The target was a putative Se/S carrier protein-like domain-containing protein from Bacillota.

Target sequence: MDYYLFAARSVTHAQRMERLLSDAGISAKIRRAGATITERGCGYTLEIPRRHAARAMQACRAGGVLPVKVLFVSDDGMQEVEL

Starting antibody Fv, numbered sequentially along each chain: VH: QVQLPESGPRLVKPSETLSLTCSVSGELIDDFIYAWTWIRQHPGKGLEWIGNIELLSPPSYSPSLKTRLTISIDTSKNQFYLRLNSATAADTAVYYCARLDSLRVKKIWGITHMSVWGQGTTVTVSS VL: DIVMTQSPLSLPVTPGEPASISCRSSQSLLSFSGYNDLDWYLQKPGQSPQLLIYLASNRASGVPDRFSGSGSGTYFTLKISRVEAEDVGVYYCMQRLTYPITFGQGTKVEIK

In silico complex, binder last:
Amino acid sequence: MDYYLFAARSVTHAQRMERLLSDAGISAKIRRAGATITERGCGYTLEIPRRHAARAMQACRAGGVLPVKVLFVSDDGMQEVEL
Amino acid sequence: QVQLPESGPRLVKPSETLSLTCSVSGELIDDFIYAWTWIRQHPGKGLEWIGNIELLSPPSYSPSLKTRLTISIDTSKNQFYLRLNSATAADTAVYYCARLDSLRVKKIWGITHMSVWGQGTTVTVSS
Amino acid sequence: DIVMTQSPLSLPVTPGEPASISCRSSQSLLSFSGYNDLDWYLQKPGQSPQLLIYLASNRASGVPDRFSGSGSGTYFTLKISRVEAEDVGVYYCMQRLTYPITFGQGTKVEIK
């Protein structure tokens, strides 16, 4: 299953994004970042279904709380989308 | 299976607008890892990139066409569009739509199948 | 703009023999991430282009292992170890390091 990870510096950063997404009708779970993402200084991620990613990014932009990184995850691998 | 059929008028009169639609099936176009791209090929010639659109960025256009060119996207219809104003005979070509990687994707981890092309549509600009 | 120059532009081949096509770019295609943003396409007669090699050296899914890509920076090579009749068509290199995206002029491979 394909999905996106919106990476955050801290749990507070992730919670702010989660609130913006919730206000936009998008449910996203906060998770501790995996080893690869942790090595980049990002402790937390929001897992966002692929179908909601465009709306999720629009909500983050409108609310002024942007992810540090965006990752695309699929069965075939992982890609970093430069913001 | 992802498919990108092109559609639109096959004959365009000089000075009119060349308009094409790319209809994407097999995946949702409301994604920001891809660049939704137009490429053309003049009779007996090579490939020429026209431009593309991504969800997170303004469209990117070929410098030679930029002043006449608009590329747009409608995620609700799963389509993206080419408009080329003030057509001339020099715009006669086969037009392809394609899904290419966004140039914003800087790291690739085990990804294959990064491009998909339409079958192409011939547009003739003539009186 | 990055100019892509292919050589040769015409390549008559005998089935079973090797073939080699070169592509030179006017600027390095090595990205900040350490990948060469150079792809190879084949356009068979009457068809749309199909991806053969991405990032200079990776075969696309379903591409036979007789195709290989190599090179870095400004000089790249596509090799066919043993040409088959189905390999005829026009081969293009394409850079996607920066806009505008640009192609080589094409190399027409045909059976002699």
């Amino acid at each position: 299953m394909d999905y996106y990870l919106f990476a955050a510096r801290s749990v507070t950063h992730a919670q702010r994004m989660e609130r913006l997404l919730s206000d936009a009708g998008i449910s996203a779970k906060i998770r501790r970042a995996g080893a690869t993402i942790t090595e980049r200084g990002c402790g937390y991620t929001l897992e966002i279904p692929r179908r909601h990613a465009a709306r999720a990014m629009q909500a983050c932009r409108a609310g002024g709380v942007l992810p540090v990184k965006v990752l695309f995850v699929s069965d075939d691998g992982m890609q970093e989308v430069e913001l | 299976q992802v498919q990108l059929p092109e559609s639109g008028p096959r004959l365009v009169k000089p000075s009119e607008t060349l308009s094409l639609t790319c209809s994407v099936s097999g995946e949702l176009i409301d994604d920001f890892i891809y660049a939704w791209t137009w490429i053309r090929q003049h009779p007996g010639k090579g490939l020429e990139w026209i431009g593309n659109i991504e969800l997170l960025s303004p469209p990117s256009y070929s410098p030679s066409l930029k002043t006449r060119l608009t590329i747009s996207i409608d995620t609700s219809k799963n389509q993206f569009y080419l408009r080329l104003n003030s057509a001339t005979a020099a715009d006669t070509a086969v037009y392809y739509c394609a899904r290419l990687d966004s140039l914003r994707v800087k790291k690739i981890w085990g990804i294959t199948h990064m491009s998909v092309w339409g079958q192409g549509t011939t547009v003739t600009v003539s009186s | 703009d990055i100019v892509m120059t292919q050589s040769p532009l015409s390549l008559p081949v005998t089935p079973g023999e090797p073939a080699s096509i070169s592509c030179r770019s006017s600027q390095s295609l090595l990205s900040f991430s350490g990948y060469n943003d150079l792809d190879w396409y084949l356009q068979k007669p009457g068809q749309s282009p199909q991806l053969l090699i991405y990032l200079a050296s990776n075969r696309a899914s379903g591409v036979p292992d007789r195709f290989s890509g190599s090179g870095s920076g400004t000089y790249f090579t596509l090799k066919i170890s043993r040409v088959e009749a189905e390999d005829v068509g026009v081969y293009y290199c394409m850079q996607r390091l920066t806009y505008p995206i640009t192609f080589g002029q094409g190399t027409k491979v045909e059976i002699k």

All structures and binding effects described here are model predictions, and experiments might show otherwise.

The first candidate carried VH V105Y in CDR-H3, where valine lay against Gln79 on a target strand. Predicted affinity decreased relative to the starting design. No reliable pose emerged, but the tyrosine ring may have been too large for the space beside the strand.

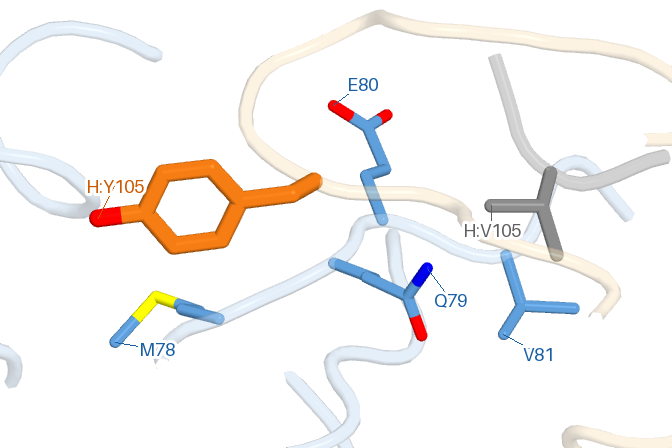
VH V105Y overlaid on the earlier pose near target Gln79, with the old side chain gray, the new one orange and target residues blue. The close-ups each come from a single predicted structure, whose polar contacts are dashed; a bond that most other predictions lack is treated as absent in the text.

VH R104T replaced a CDR-H3 arginine that hydrogen-bonded to the backbone of target Glu82 and rested against Glu82 and Leu83. The calculation disfavored it and left its placement uncertain. Threonine probably lacked the reach and positive charge that suit the target's acidic C-terminus.

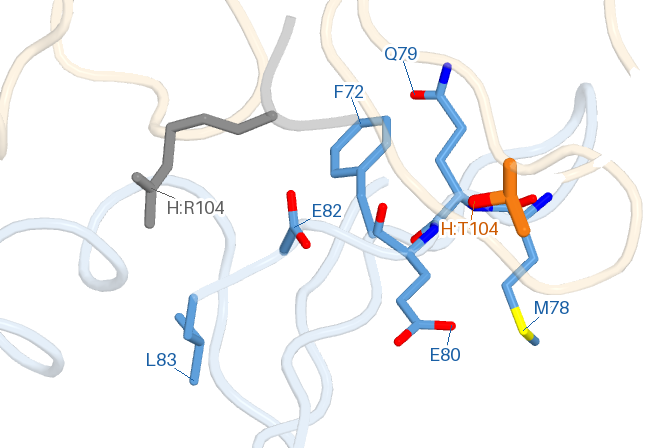
VH R104T overlaid on the earlier pose near target Glu82 and Leu83.

In CDR-H1, VH D31L removed an aspartate that formed a hydrogen bond with target Tyr4 and a salt bridge with target Arg50. Computed binding went down. The pose was unresolved, but a leucine side chain can make neither interaction, which likely accounted for the loss.

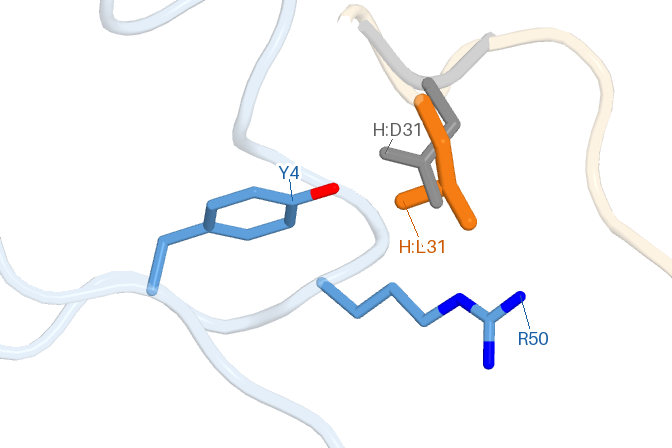
VH D31L with target Tyr4 and Arg50.

VH L56F altered a CDR-H2 leucine that touched target Met57 and hydrogen-bonded through its backbone to target Arg61. Predicted affinity increased, making this the best design so far. The phenylalanine lay along the target helix against Ala54, Met57, Gln58 and Arg61, and VH Asp30 also gained contact with Ala54. Broader coverage of the helix apparently outweighed the lost hydrogen bond.

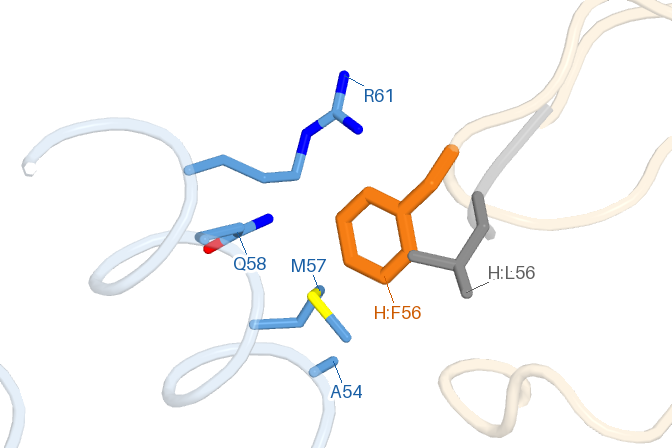
VH L56F with target Ala54, Met57, Gln58 and Arg61.

The next candidate added VH D31A and K107D to that design. Asp31 still engaged target Tyr4 and Arg50, while Lys107 in CDR-H3 formed a salt bridge with target Glu39 and a backbone hydrogen bond with target Glu80. The pair came out far behind in the prediction, without a dependable pose. Losing the Arg50 salt bridge and placing an acid near glutamates could both have contributed.

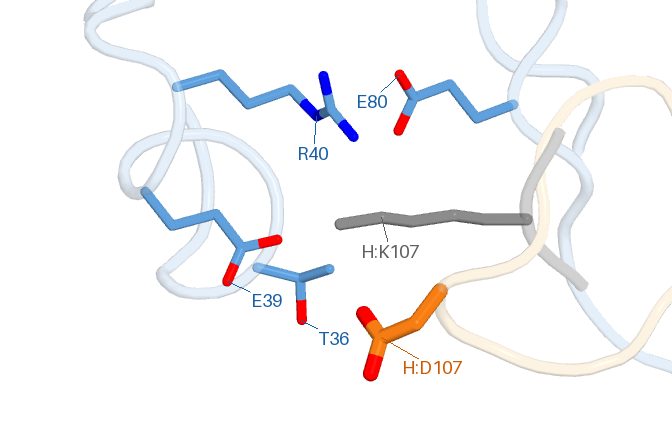
VH K107D overlaid on the earlier pose near target Glu39, Arg40 and Glu80.

VH V105N and I111N together replaced CDR-H3 residues that both leaned on target Gln79. This was predicted to weaken binding, and the complex could not be placed with confidence. Asparagine may have given poorer nonpolar contact, though neither substitution was tested alone.

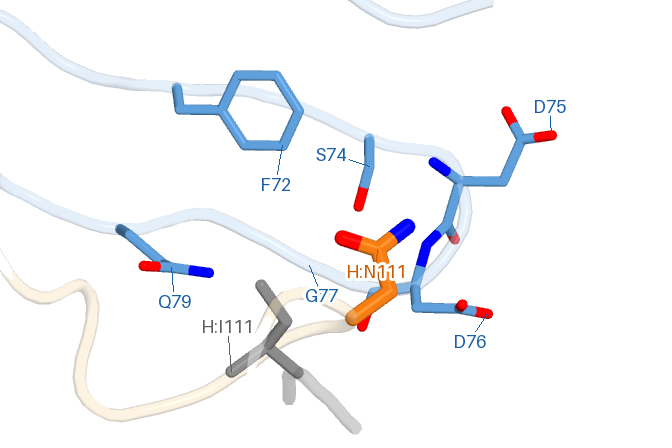
VH I111N overlaid on the earlier pose near target Asp76, Gly77 and Gln79.

VH D31L was then tried alongside Phe56, again removing the aspartate that held target Tyr4 and Arg50. Predicted affinity decreased sharply. No pose was trustworthy, but the result suggested that the new helix contact could not replace this polar anchor.

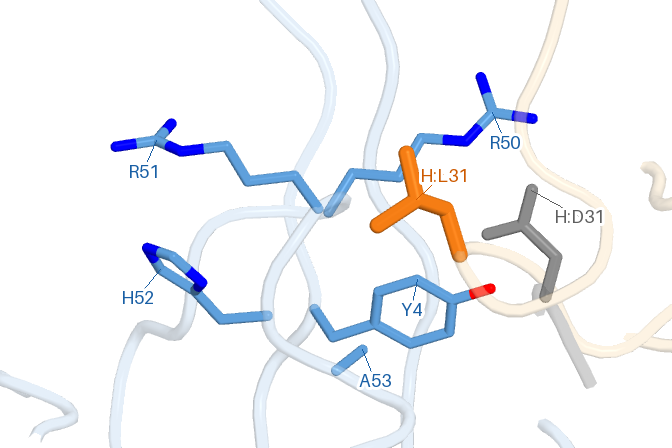
VH D31L overlaid on the earlier pose near target Tyr4 and Arg50.

VH V105Y was also repeated on the Phe56 design, where the valine still touched target Gln79. The calculation strongly disfavored it and gave no settled pose. Taken together, the candidates at this position suggested a preference for a compact nonpolar side chain.

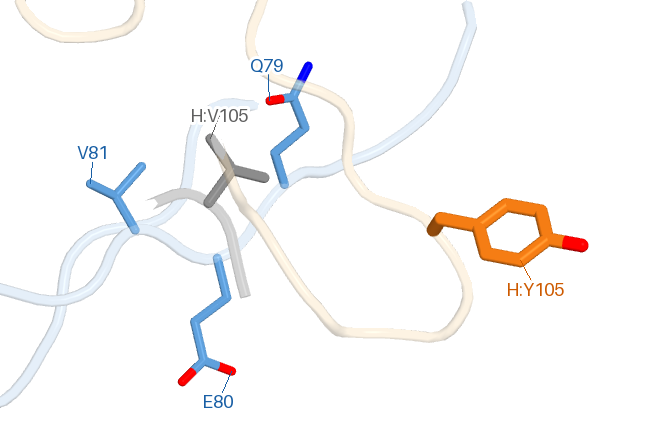
VH V105Y overlaid on the earlier pose near target Gln79, Glu80 and Val81.

VH I33P was combined with F56Y. Ile33 in CDR-H1 sat against target Tyr4 and Phe72, and Phe56 covered the target helix. Computed binding went down steeply, and the arrangement of the complex was uncertain. Proline may have distorted CDR-H1, or the added hydroxyl may have fitted poorly; the two effects could not be separated.

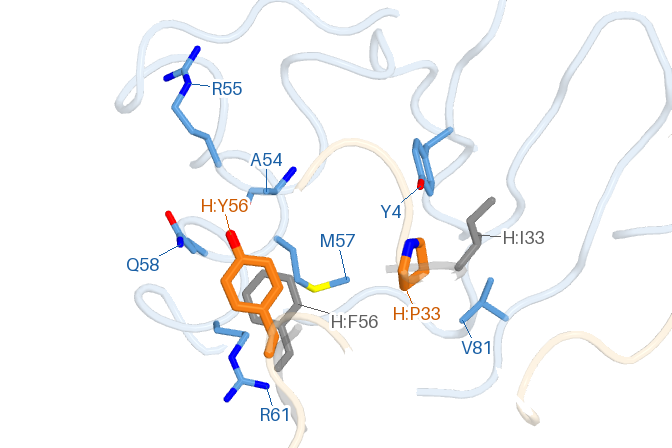
VH I33P and F56Y overlaid on the earlier pose near target Tyr4, Met57 and Arg61.

VH K107I exchanged the lysine that contacted target Glu39 and Glu80 for a branched nonpolar residue. It came out far ahead in the prediction and became the best design so far. Ile107 only grazed target Met78 and Gln79, and VH Glu27 lost its salt bridge to target Arg50. However, VH Ile108 gained a backbone hydrogen bond to target Met78 and contact with Arg40, while VH Phe32 reached target Val81. Ile107's own contacts did not explain the gain, which may have come from CDR-H3 settling better along the strand.

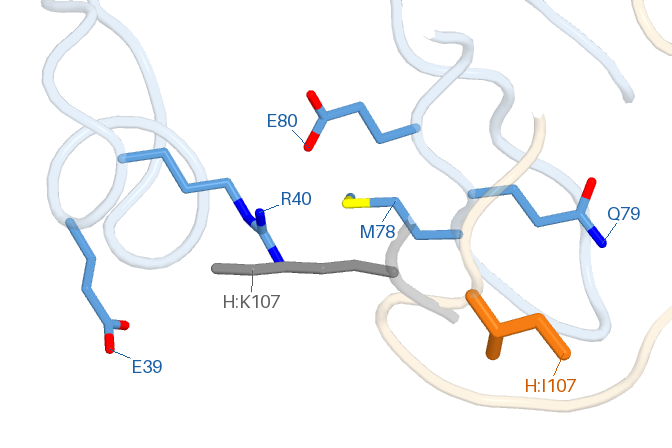
VH K107I with target Glu39, Met78, Gln79 and Glu80.

VH F32L and I111R were added next. Phe32 in CDR-H1 occupied a largely hydrophobic target patch formed by Tyr4, Phe6, Ala53, Ala54, Met57, Val70 and Val81. Ile111 touched target Asp76 and made backbone hydrogen bonds to Asp76 and Gln79. The pair was predicted to strengthen binding and was carried forward. Leu32 retained Tyr4, Ala53 and Met57 and added a backbone hydrogen bond to Tyr4. Arg111 kept only the backbone bond to Asp76, and VH Ile108 lost contact with target Arg40. The new hydrogen bond or a positive charge near Asp76 may have helped, but neither substitution could be credited alone.

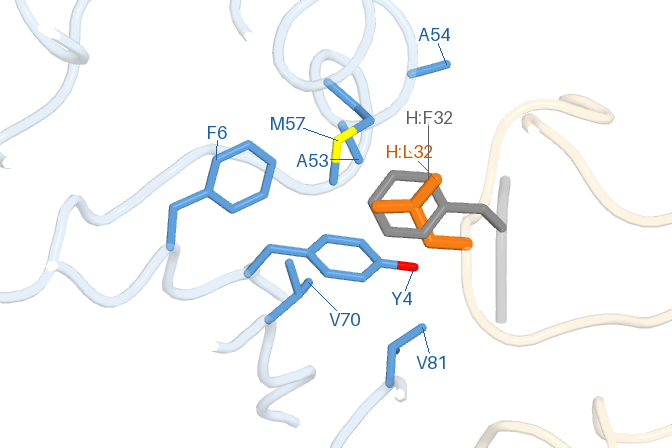
VH F32L with target Tyr4, Phe6, Ala53, Met57 and Val81.

VH W109G removed a CDR-H3 side chain that covered target Asp76, Gly77 and Met78. Predicted affinity decreased. Glycine kept the backbone hydrogen bond to Met78 but lost the other contacts, and VH His113 no longer touched target Phe72. Backbone pairing alone seemed unable to make up for the missing ring.

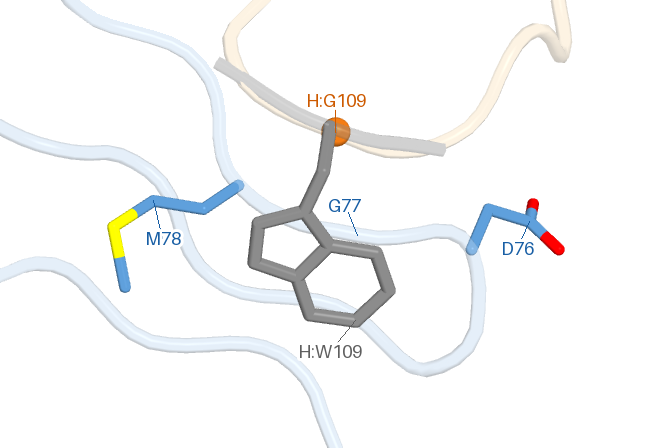
VH W109G with target Asp76, Gly77 and Met78.

VH E54Q neutralized a CDR-H2 glutamate that had no consistent target contact. Computed binding was essentially unchanged, and the substitution was not kept. Gln54 merely brushed target Val81, which VH Val105 now also touched, so the charge here probably mattered little.

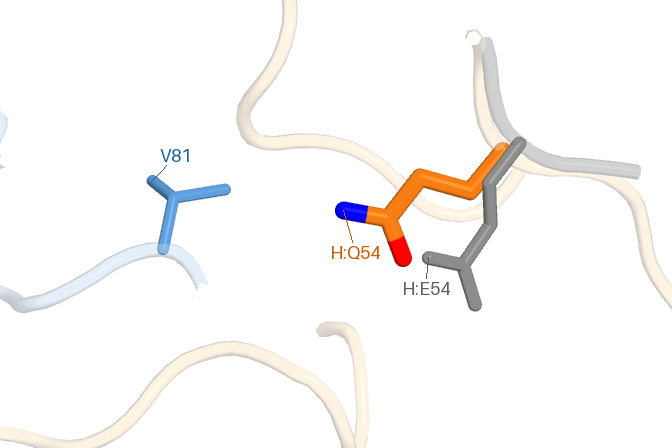
VH E54Q with target Val81.

VH L32I and F56P changed the leucine on target Tyr4, Ala53 and Met57 and the phenylalanine along the target helix. This candidate came out behind in the prediction. Ile32 touched Ala54 instead of Met57 and lost the hydrogen bond to Tyr4, while Pro56 reached only Met57. VH Ile108 gained contact with target Gln79, but VH Arg104 moved near the like-charged target Arg61. Reduced helix coverage, the lost bond and repulsion were all plausible causes.

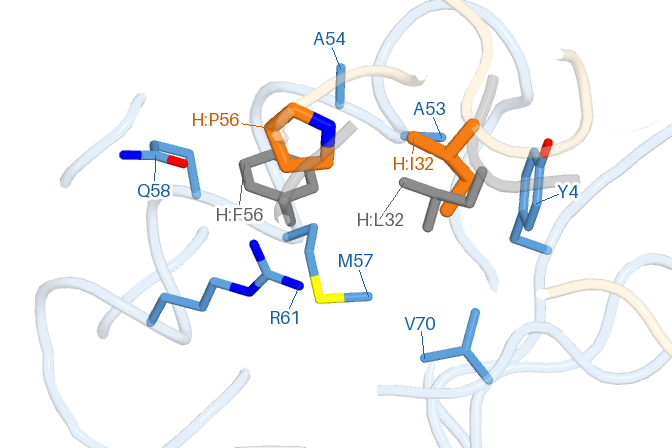
VH L32I and F56P with target Tyr4, Ala54, Met57 and Arg61.

VH I108L altered a CDR-H3 isoleucine that lay against target Met78 and Glu80 and paired with the Met78 backbone. The calculation showed no clear preference, so isoleucine stayed. Leucine preserved these contacts and added Gln79, suggesting that either branched side chain fitted.

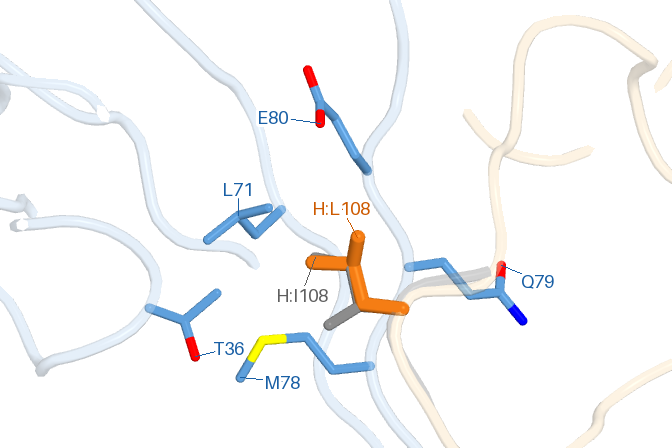
VH I108L with target Met78, Gln79 and Glu80.

VH G110H put a side chain on a CDR-H3 glycine that only skimmed target Asp76 and Gly77. It was predicted to weaken binding greatly, and no credible pose was found. Histidine may have crowded the target or disrupted a loop shape that required glycine.

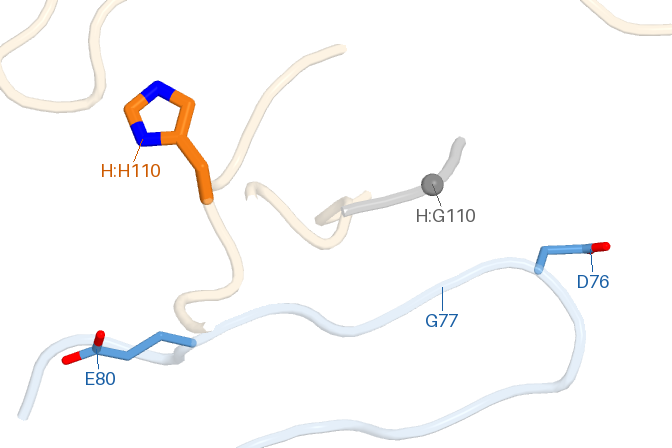
VH G110H overlaid on the earlier pose near target Asp76, Gly77 and Glu80.

The best design overall carried VH F32L, L56F, K107I and I111R, with VL unchanged. Its predicted affinity was far higher than that of the starting design, and its interface was modelled with moderate confidence.

Final sequence: VH: QVQLPESGPRLVKPSETLSLTCSVSGELIDDLIYAWTWIRQHPGKGLEWIGNIELFSPPSYSPSLKTRLTISIDTSKNQFYLRLNSATAADTAVYYCARLDSLRVKIIWGRTHMSVWGQGTTVTVSS VL: DIVMTQSPLSLPVTPGEPASISCRSSQSLLSFSGYNDLDWYLQKPGQSPQLLIYLASNRASGVPDRFSGSGSGTYFTLKISRVEAEDVGVYYCMQRLTYPITFGQGTKVEIK

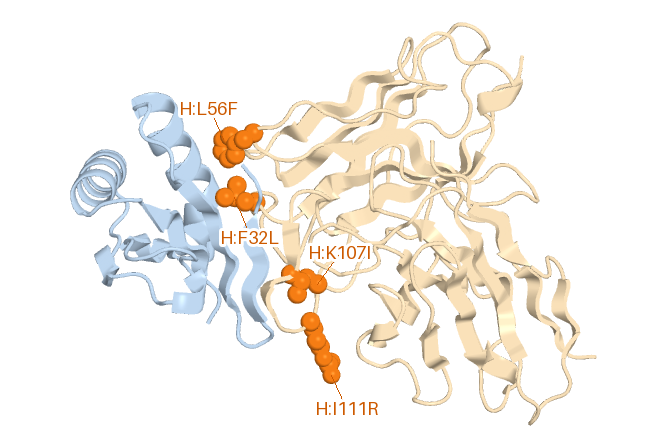
The final complex, with the target pale blue, the binder pale orange and the side chains that differ from the start as orange spheres.

Overall, the predictions favored a binder whose VH engaged two regions of the target. Around target Tyr4 and the helix from Arg50 to Arg61, they favored aspartate at VH position 31 for Tyr4 and Arg50, nonpolar residues at 32 and 33, and phenylalanine across the helix at 56. Along target Asp76 to Glu82, they favored backbone hydrogen bonds from CDR-H3, supported by arginine at VH 104, compact valine at 105, isoleucine rather than lysine at 107, isoleucine or leucine at 108, tryptophan at 109 and glycine at 110. Leu32 and Arg111 were favored only as a pair.

The calculations argued against removing the acid at VH 31, shortening the side chains at 104 or 109, and adding bulk at 105 or 110. Proline at 33 or 56, tyrosine at 56, isoleucine at 32, aspartate at 107 and asparagine at 105 or 111 appeared only in disfavored combinations, so the case against each was less certain.